Editing an antibody Fv against a carrier domain-containing protein

The target is a carrier domain-containing protein from Streptosporangiales: MTAVPDPGPHADLRRWLIERVAVYLRRPPAEIDPTVKLRAYGLDSIHALSLCVDVEEAVGLLVEPTLAWDHPTIDDIAAHLADLLSGDRTGQGPADTD

The starting Fv, with each chain numbered sequentially: VH: QVQLQESGPGLVKPSETLSLTCTVSGFFASVMTVHWVRQAPGKGLEWLGVIYNDRSTNYNTPFTSRLTISVDTSKNQFSLKLSSVTAADTAVYYCARFLQRAFWHWGQGTLVTVSS VL: EIVLTQSPDFQSVTPKEKVTITCRASQSVSNYLHWYQQKPDQSPKLLIKHASELFSGIPSRFSGSGSGTDFTLTINSLEAEDAATYYCQQSYSEPLTFGQGTKLEIK

Folding the sequences together gives this model.
Amino acid sequence: MTAVPDPGPHADLRRWLIERVAVYLRRPPAEIDPTVKLRAYGLDSIHALSLCVDVEEAVGLLVEPTLAWDHPTIDDIAAHLADLLSGDRTGQGPADTD
Amino acid sequence: QVQLQESGPGLVKPSETLSLTCTVSGFFASVMTVHWVRQAPGKGLEWLGVIYNDRSTNYNTPFTSRLTISVDTSKNQFSLKLSSVTAADTAVYYCARFLQRAFWHWGQGTLVTVSS
Amino acid sequence: EIVLTQSPDFQSVTPKEKVTITCRASQSVSNYLHWYQQKPDQSPKLLIKHASELFSGIPSRFSGSGSGTDFTLTINSLEAEDAATYYCQQSYSEPLTFGQGTKLEIK
């Protein structure tokens, strides 16, 4: 099972986010640490909104324009998106899920 | 923009295996839940099964012994195999992305005819 | 398995009139009932999700209502391009099921 990693949704989201943020910051993806706050890299509000647009197009859901402030690291954003996508399952207890 | 496209042979002989792929563009198959749905000519829509983003599957009861749904994340593709086909399996086959418990994105569909 | 029964099966309709299609579920599906439009030789298109939420890009003449077992799709002021087959579909539990369809034609 562990011989070939199955990246799963969180790992693919993290990798995608690193690549998007690297473009906005004009830095190589290898220099982007997903545990560091995006503001520490100097991500400005225009690029934070651009990220929201990119996320909405890829995920197919609306996200708050405050995404990068409410979830200040790439890991935080990836976890939030993975949580939003977890609602894709039937059988989560219909009465319990609304 | 997420797009799905089904492909595969349009003609399959009885008793053989129907094999289709659903190619995804615009995002990662690994983060998607995809269902397969079919429609016999002039008939309604029939749910076949699902593969979730954790790779678990669930198949509609009539198909549990014949149906396999899988994903190849390196190719960004979903696959459907239906064994031991008969004329009753003639249909347009769709892959559809399930999001917020609804089918947001559908492929254009591919007709498979089962005929000797 | 949850059976969805649509009424009517077929309706011939004059443009600009109001059209109502019903879907009855054999047991409660809460609000996990969705409506799709399918034109000839096309894939289905999502119109309404969660009983009443209009999907992005769908004209406001379409609306949905209901919860539990009784659901309605309404087209206010029918247009010619609305000639299609309409399906309700539940995602409350697997297996997912569709209604038998309602075909609308223009008089």

All structures here are computer models, and the effects on binding are predicted from them rather than measured.

1. Problem: What do heavy-chain N53Y and R101Q do to the starting design? Solution: The mutant scores above it and becomes the working design. The start could not be placed reliably on the target. Now heavy-chain Tyr53 rests against target Pro9 and Ser86, and heavy-chain Gln101 hydrogen-bonds to the backbone of target Arg89. A broader packing surface and one less positive charge near an arginine may both help.

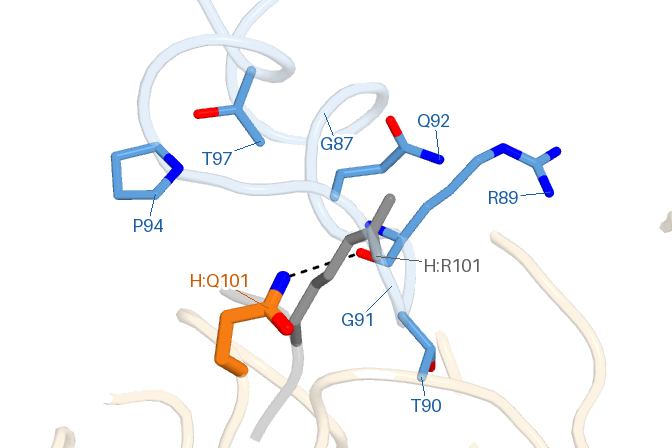
Heavy-chain R101Q near target Arg89, Thr90 and Gly91, with the old side chain gray, the new one orange and target residues blue. Only one of the repeated predictions is pictured each time, with dashes for its possible hydrogen bonds; the discussion ignores those that don't recur across predictions.

2. Problem: How does the larger ring of heavy-chain F27W fare? Solution: It scores about level with the working design, so Phe27 stays. Either ring covers target Leu13, Trp16, Ala58 and Val59, a hydrophobic patch that phenylalanine seems to fill adequately.

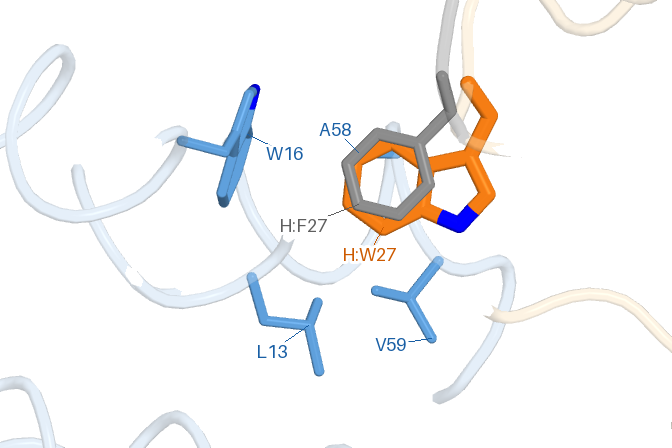
Heavy-chain F27W with target Leu13, Trp16, Ala58 and Val59.

3. Problem: What happens when heavy-chain F98R and L99K put two positive charges into CDR-H3? Solution: The calculation favors the pair, and both carry forward. Heavy-chain Phe98 only leaned on target Asp88 and Thr90, whereas Arg98 forms a salt bridge with Asp88 and hydrogen-bonds to its backbone. Heavy-chain Lys99 keeps leucine's contact with target Gly60 and adds a hydrogen bond to the backbone of target Glu57. These oxygen-rich spots plausibly suit positive donors, though other contacts shift too and neither edit is tested alone.

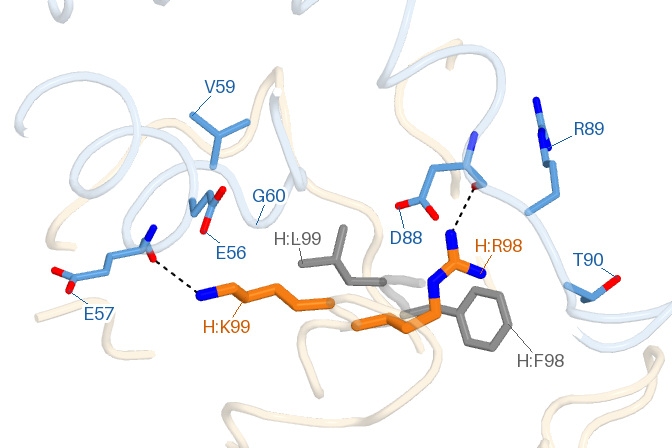
Heavy-chain F98R and L99K with target Glu57, Gly60, Asp88 and Arg89.

4. Problem: What follows from heavy-chain M32N and S56G? Solution: The mutant scores far below the working design and is dropped. No dependable pose remains. Heavy-chain Ser56 had hydrogen-bonded to target Arg89, and glycine lacks its hydroxyl. Heavy-chain Met32 had no consistent target contact but might support its own loop, so either edit could be responsible.

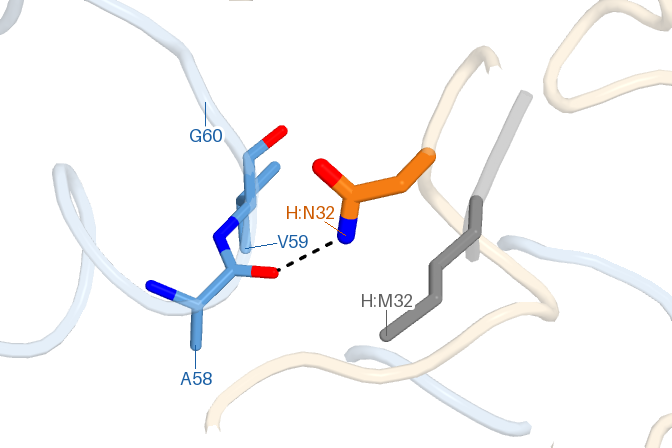
Heavy-chain M32N with target Ala58, Val59 and Gly60.

5. Problem: How do heavy-chain Q101R and light-chain E94D work together? Solution: They are strongly disfavored by the calculation, and neither is kept. The complex no longer settles into a clear arrangement. Heavy-chain Gln101 had bonded to the backbone of target Arg89 and Gly91, and both original residues touched target Thr90. Restoring arginine may disturb that fit, as may shortening the acid.

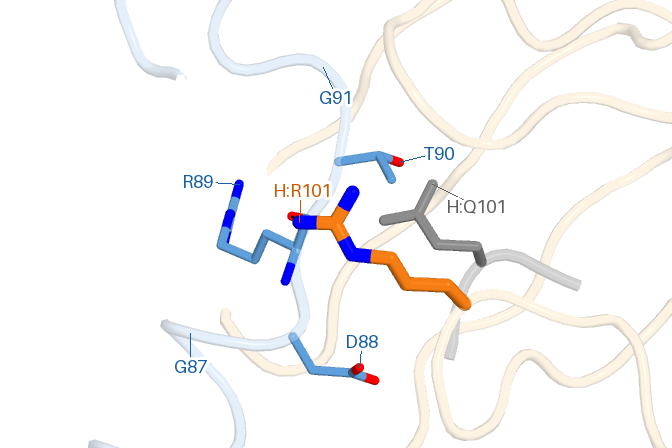
Heavy-chain Q101R with target Asp88, Arg89, Thr90 and Gly91.

6. Problem: Where do heavy-chain S30I and Y53R leave the design? Solution: This mutant scores far below the working design, which stands. Its placement on the target is uncertain. Isoleucine cannot reproduce the hydrogen bond from heavy-chain Ser30 to target Asp12, and arginine brings charge to where tyrosine met target Pro9, Leu85 and Ser86. Either mismatch could account for the fall.

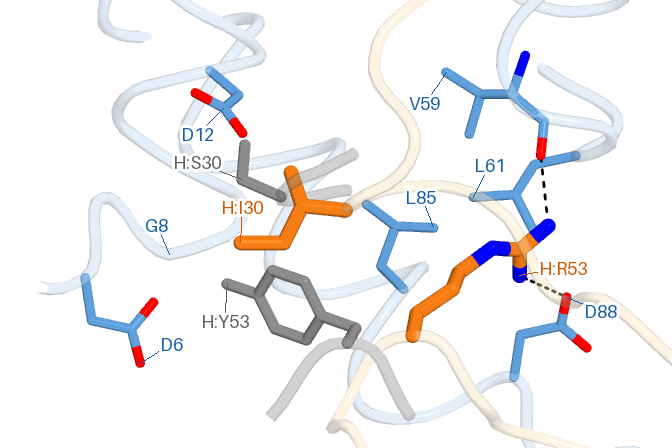
Heavy-chain S30I and Y53R with target Asp6, Asp12, Leu85 and Asp88.

7. Problem: What does heavy-chain Y53P do in CDR-H2? Solution: It is strongly favored by the calculation and joins the working design. Proline keeps tyrosine's contacts with target Pro9 and Leu85 but loses Ser86, while heavy-chain Gln100 leaves target Leu62. These contacts do not explain the gain. Perhaps the compact, rigid ring holds the loop in a suitable shape.

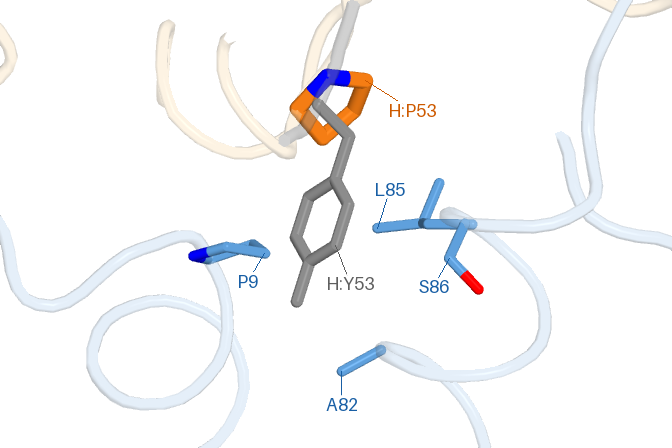
Heavy-chain Y53P with target Pro9, Ala82, Leu85 and Ser86.

8. Problem: What if heavy-chain Y52G removes one ring while light-chain Y32W enlarges another? Solution: The result scores far below the working design and is set aside. Heavy-chain Gly52 only grazes target Arg89, which tyrosine had lain against, and that arginine loses its bonds to heavy-chain Asp54 and Gln101. Light-chain residue 32 moves from target Gly91 to Gln92, Gly93 and Pro94. The disruption around Arg89 is a likely cause, but the edits cannot be separated.

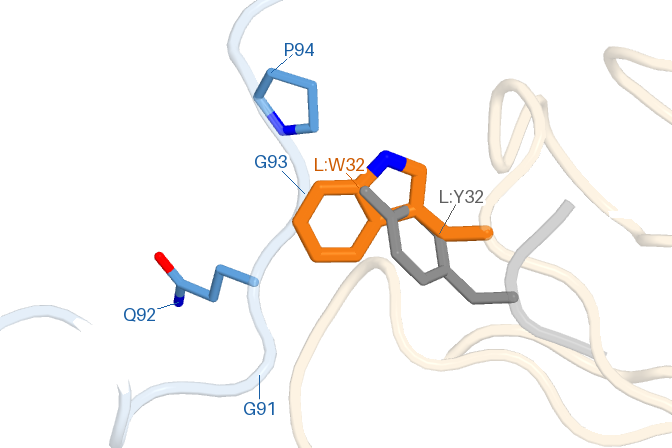
Light-chain Y32W with target Gly91, Gln92, Gly93 and Pro94.

9. Problem: What is the effect of heavy-chain S56A with light-chain Y92R? Solution: The calculation has no real preference, and the working design is unchanged. Alanine gives up serine's hydrogen bond to target Arg89. Light-chain Arg92 bonds only to the backbone of target Gly91, where tyrosine engaged Thr90 through Gln92. New hydrogen bonds from heavy-chain Tyr52 to target Thr90 and from heavy-chain Gln101 to target Gly91 may compensate.

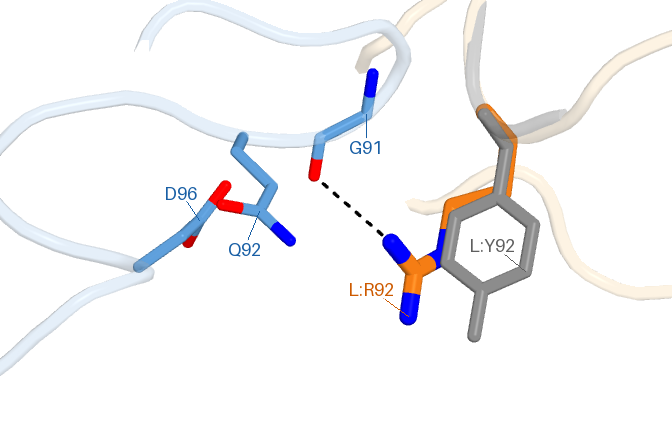
Light-chain Y92R with target Gly91, Gln92 and Asp96.

10. Problem: How does the design respond to light-chain Y32L and E94R? Solution: The calculation heavily disfavors the pair, so both are discarded. Leucine loses tyrosine's contact with target Gly91. Arginine hydrogen-bonds to the backbone of target Thr90, a residue that glutamate merely touched, but light-chain Tyr92 loses its backbone bonds to target Thr90 and Gly91. The new bond may come at the expense of the surrounding fit.

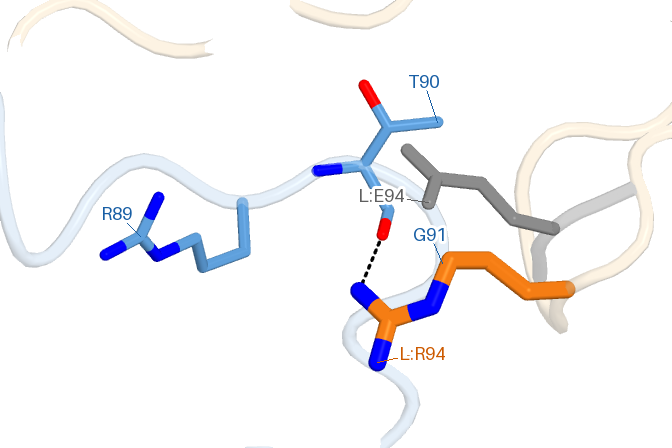
Light-chain E94R with target Arg89, Thr90 and Gly91.

11. Problem: What comes of heavy-chain S30L and light-chain Y92H? Solution: The mutant scores far below the working design and is not retained. The model finds no trustworthy pose. Leucine cannot make serine's hydrogen bond to target Asp12, and histidine may alter the pairing with target Thr90 through Gln92. Mutant 6 also made heavy-chain position 30 hydrophobic, which suggests that the serine matters, although both cases include a second edit.

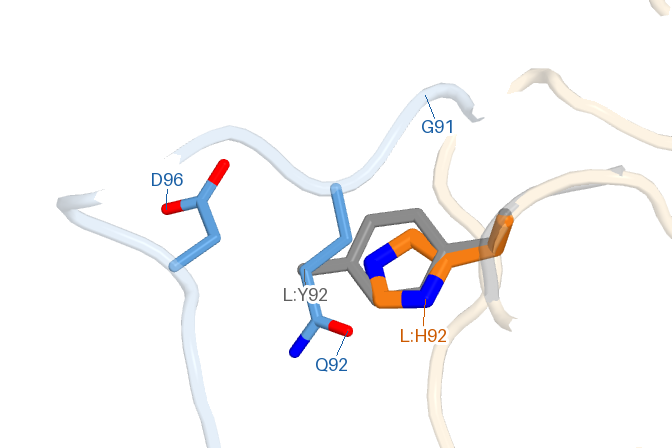
Light-chain Y92H, overlaid on the working design's pose, with target Gly91, Gln92 and Asp96.

12. Problem: How do heavy-chain F28K and R55N compare with the working design? Solution: They score far below it and are left behind. Heavy-chain Phe28 lay against target Asp12 and Trp16, whereas lysine sits near target Arg15, where like charges probably repel. Asparagine also forfeits the salt bridge from heavy-chain Arg55 to target Asp6, and several backbone hydrogen bonds disappear elsewhere.

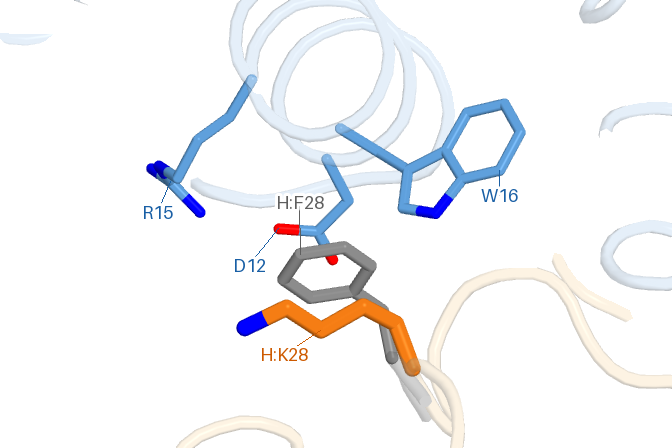
Heavy-chain F28K with target Asp12, Arg15 and Trp16.

13. Problem: What does light-chain Y32Q do on its own? Solution: It roughly ties with the working design, so Tyr32 remains. Glutamine leaves target Gly91 and just brushes Gly93. Light-chain Tyr92 loses the same backbone bonds as in mutant 10, but here heavy-chain Tyr52 gains hydrogen bonds to target Thr90, possibly offsetting the loss. The ring at light-chain position 32 appears dispensable.

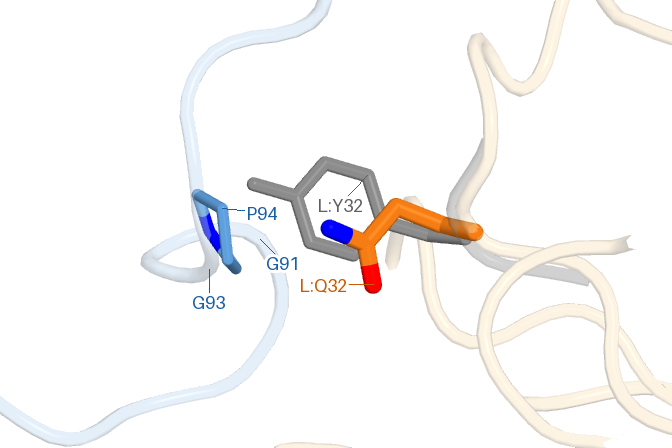
Light-chain Y32Q with target Gly91, Gly93 and Pro94.

14. Problem: What results from heavy-chain P53T and R98F? Solution: The mutant is sharply disfavored by the calculation, and the working design stays. Threonine keeps proline's contact with target Leu85 but not Pro9. Phenylalanine loses the salt bridge and hydrogen bond to target Asp88 and hardly reaches Arg89. Both edits remove residues introduced in favored mutants, so both may contribute.

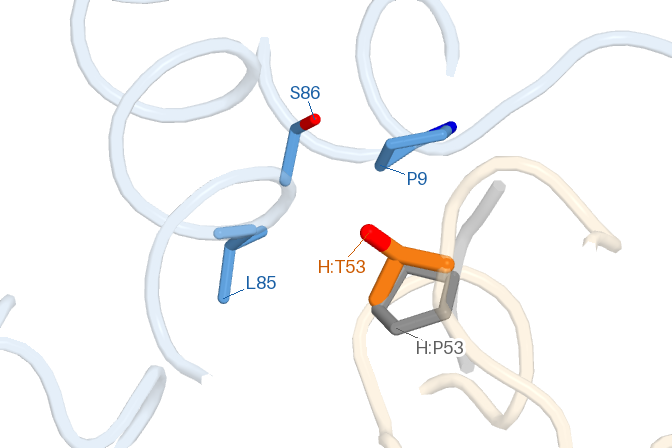
Heavy-chain P53T with target Pro9, Leu85 and Ser86.

15. Problem: What happens when heavy-chain R55K exchanges one basic residue for another? Solution: The mutant scores about the same as the working design, and Arg55 is kept. Lysine preserves the salt bridge with target Asp6, suggesting that either positive side chain serves here.

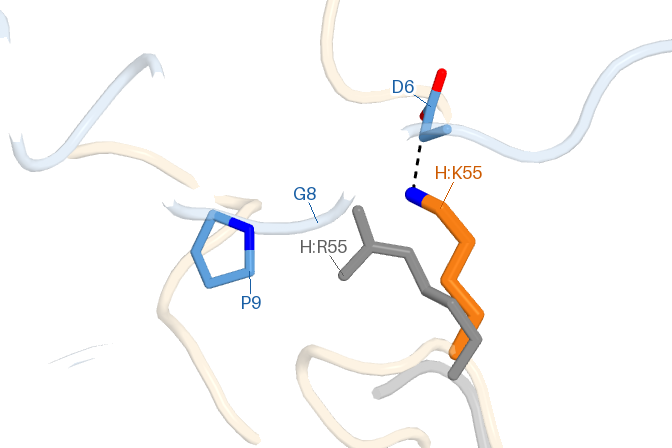
Heavy-chain R55K with target Asp6, Gly8 and Pro9.

The best design overall is mutant 7, which carries heavy-chain N53P, F98R, L99K and R101Q and scores far above the start: VH: QVQLQESGPGLVKPSETLSLTCTVSGFFASVMTVHWVRQAPGKGLEWLGVIYPDRSTNYNTPFTSRLTISVDTSKNQFSLKLSSVTAADTAVYYCARRKQQAFWHWGQGTLVTVSS VL: EIVLTQSPDFQSVTPKEKVTITCRASQSVSNYLHWYQQKPDQSPKLLIKHASELFSGIPSRFSGSGSGTDFTLTINSLEAEDAATYYCQQSYSEPLTFGQGTKLEIK

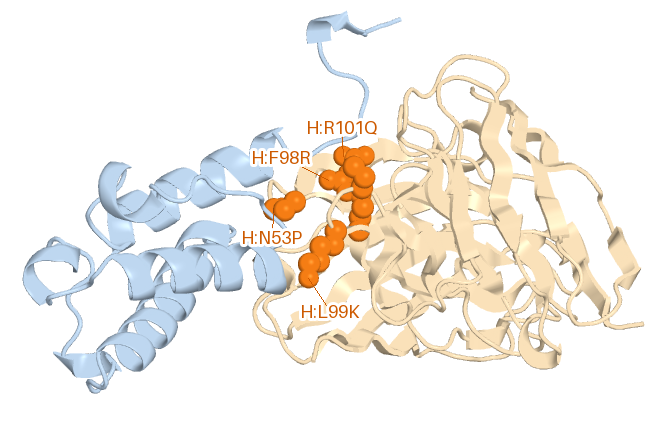
The final complex, with the target pale blue, the binder pale orange and side chains that differ from the start as orange spheres.

Against this target, the predictions favor aromatic residues at heavy-chain positions 27 and 28 over the helical surface around target Trp16, and proline at heavy-chain 53 beside target Pro9 and Leu85. That proline is the only gain traced to a single edit. Around this packing, they favor matched polar groups on the heavy chain: Ser30 for target Asp12, arginine or lysine at 55 for target Asp6, Arg98 for target Asp88, and Lys99 for the backbone of target Glu57.

In the model, the target loop from Arg89 to Gln92 is held by heavy-chain Tyr52, Asp54 and neutral Gln101, together with the backbone of light-chain Ser91 and Tyr92. Some substitution is tolerated at heavy-chain 27 and 56 and at light-chain 32 and 92.

On the heavy chain, the predictions argue against a hydrophobic residue at 30, positive charge at 28, 53 or 101, and loss of the ring at 52 or the charge at 55 or 98. Each of these cautions rests on paired edits, so its individual weight is uncertain.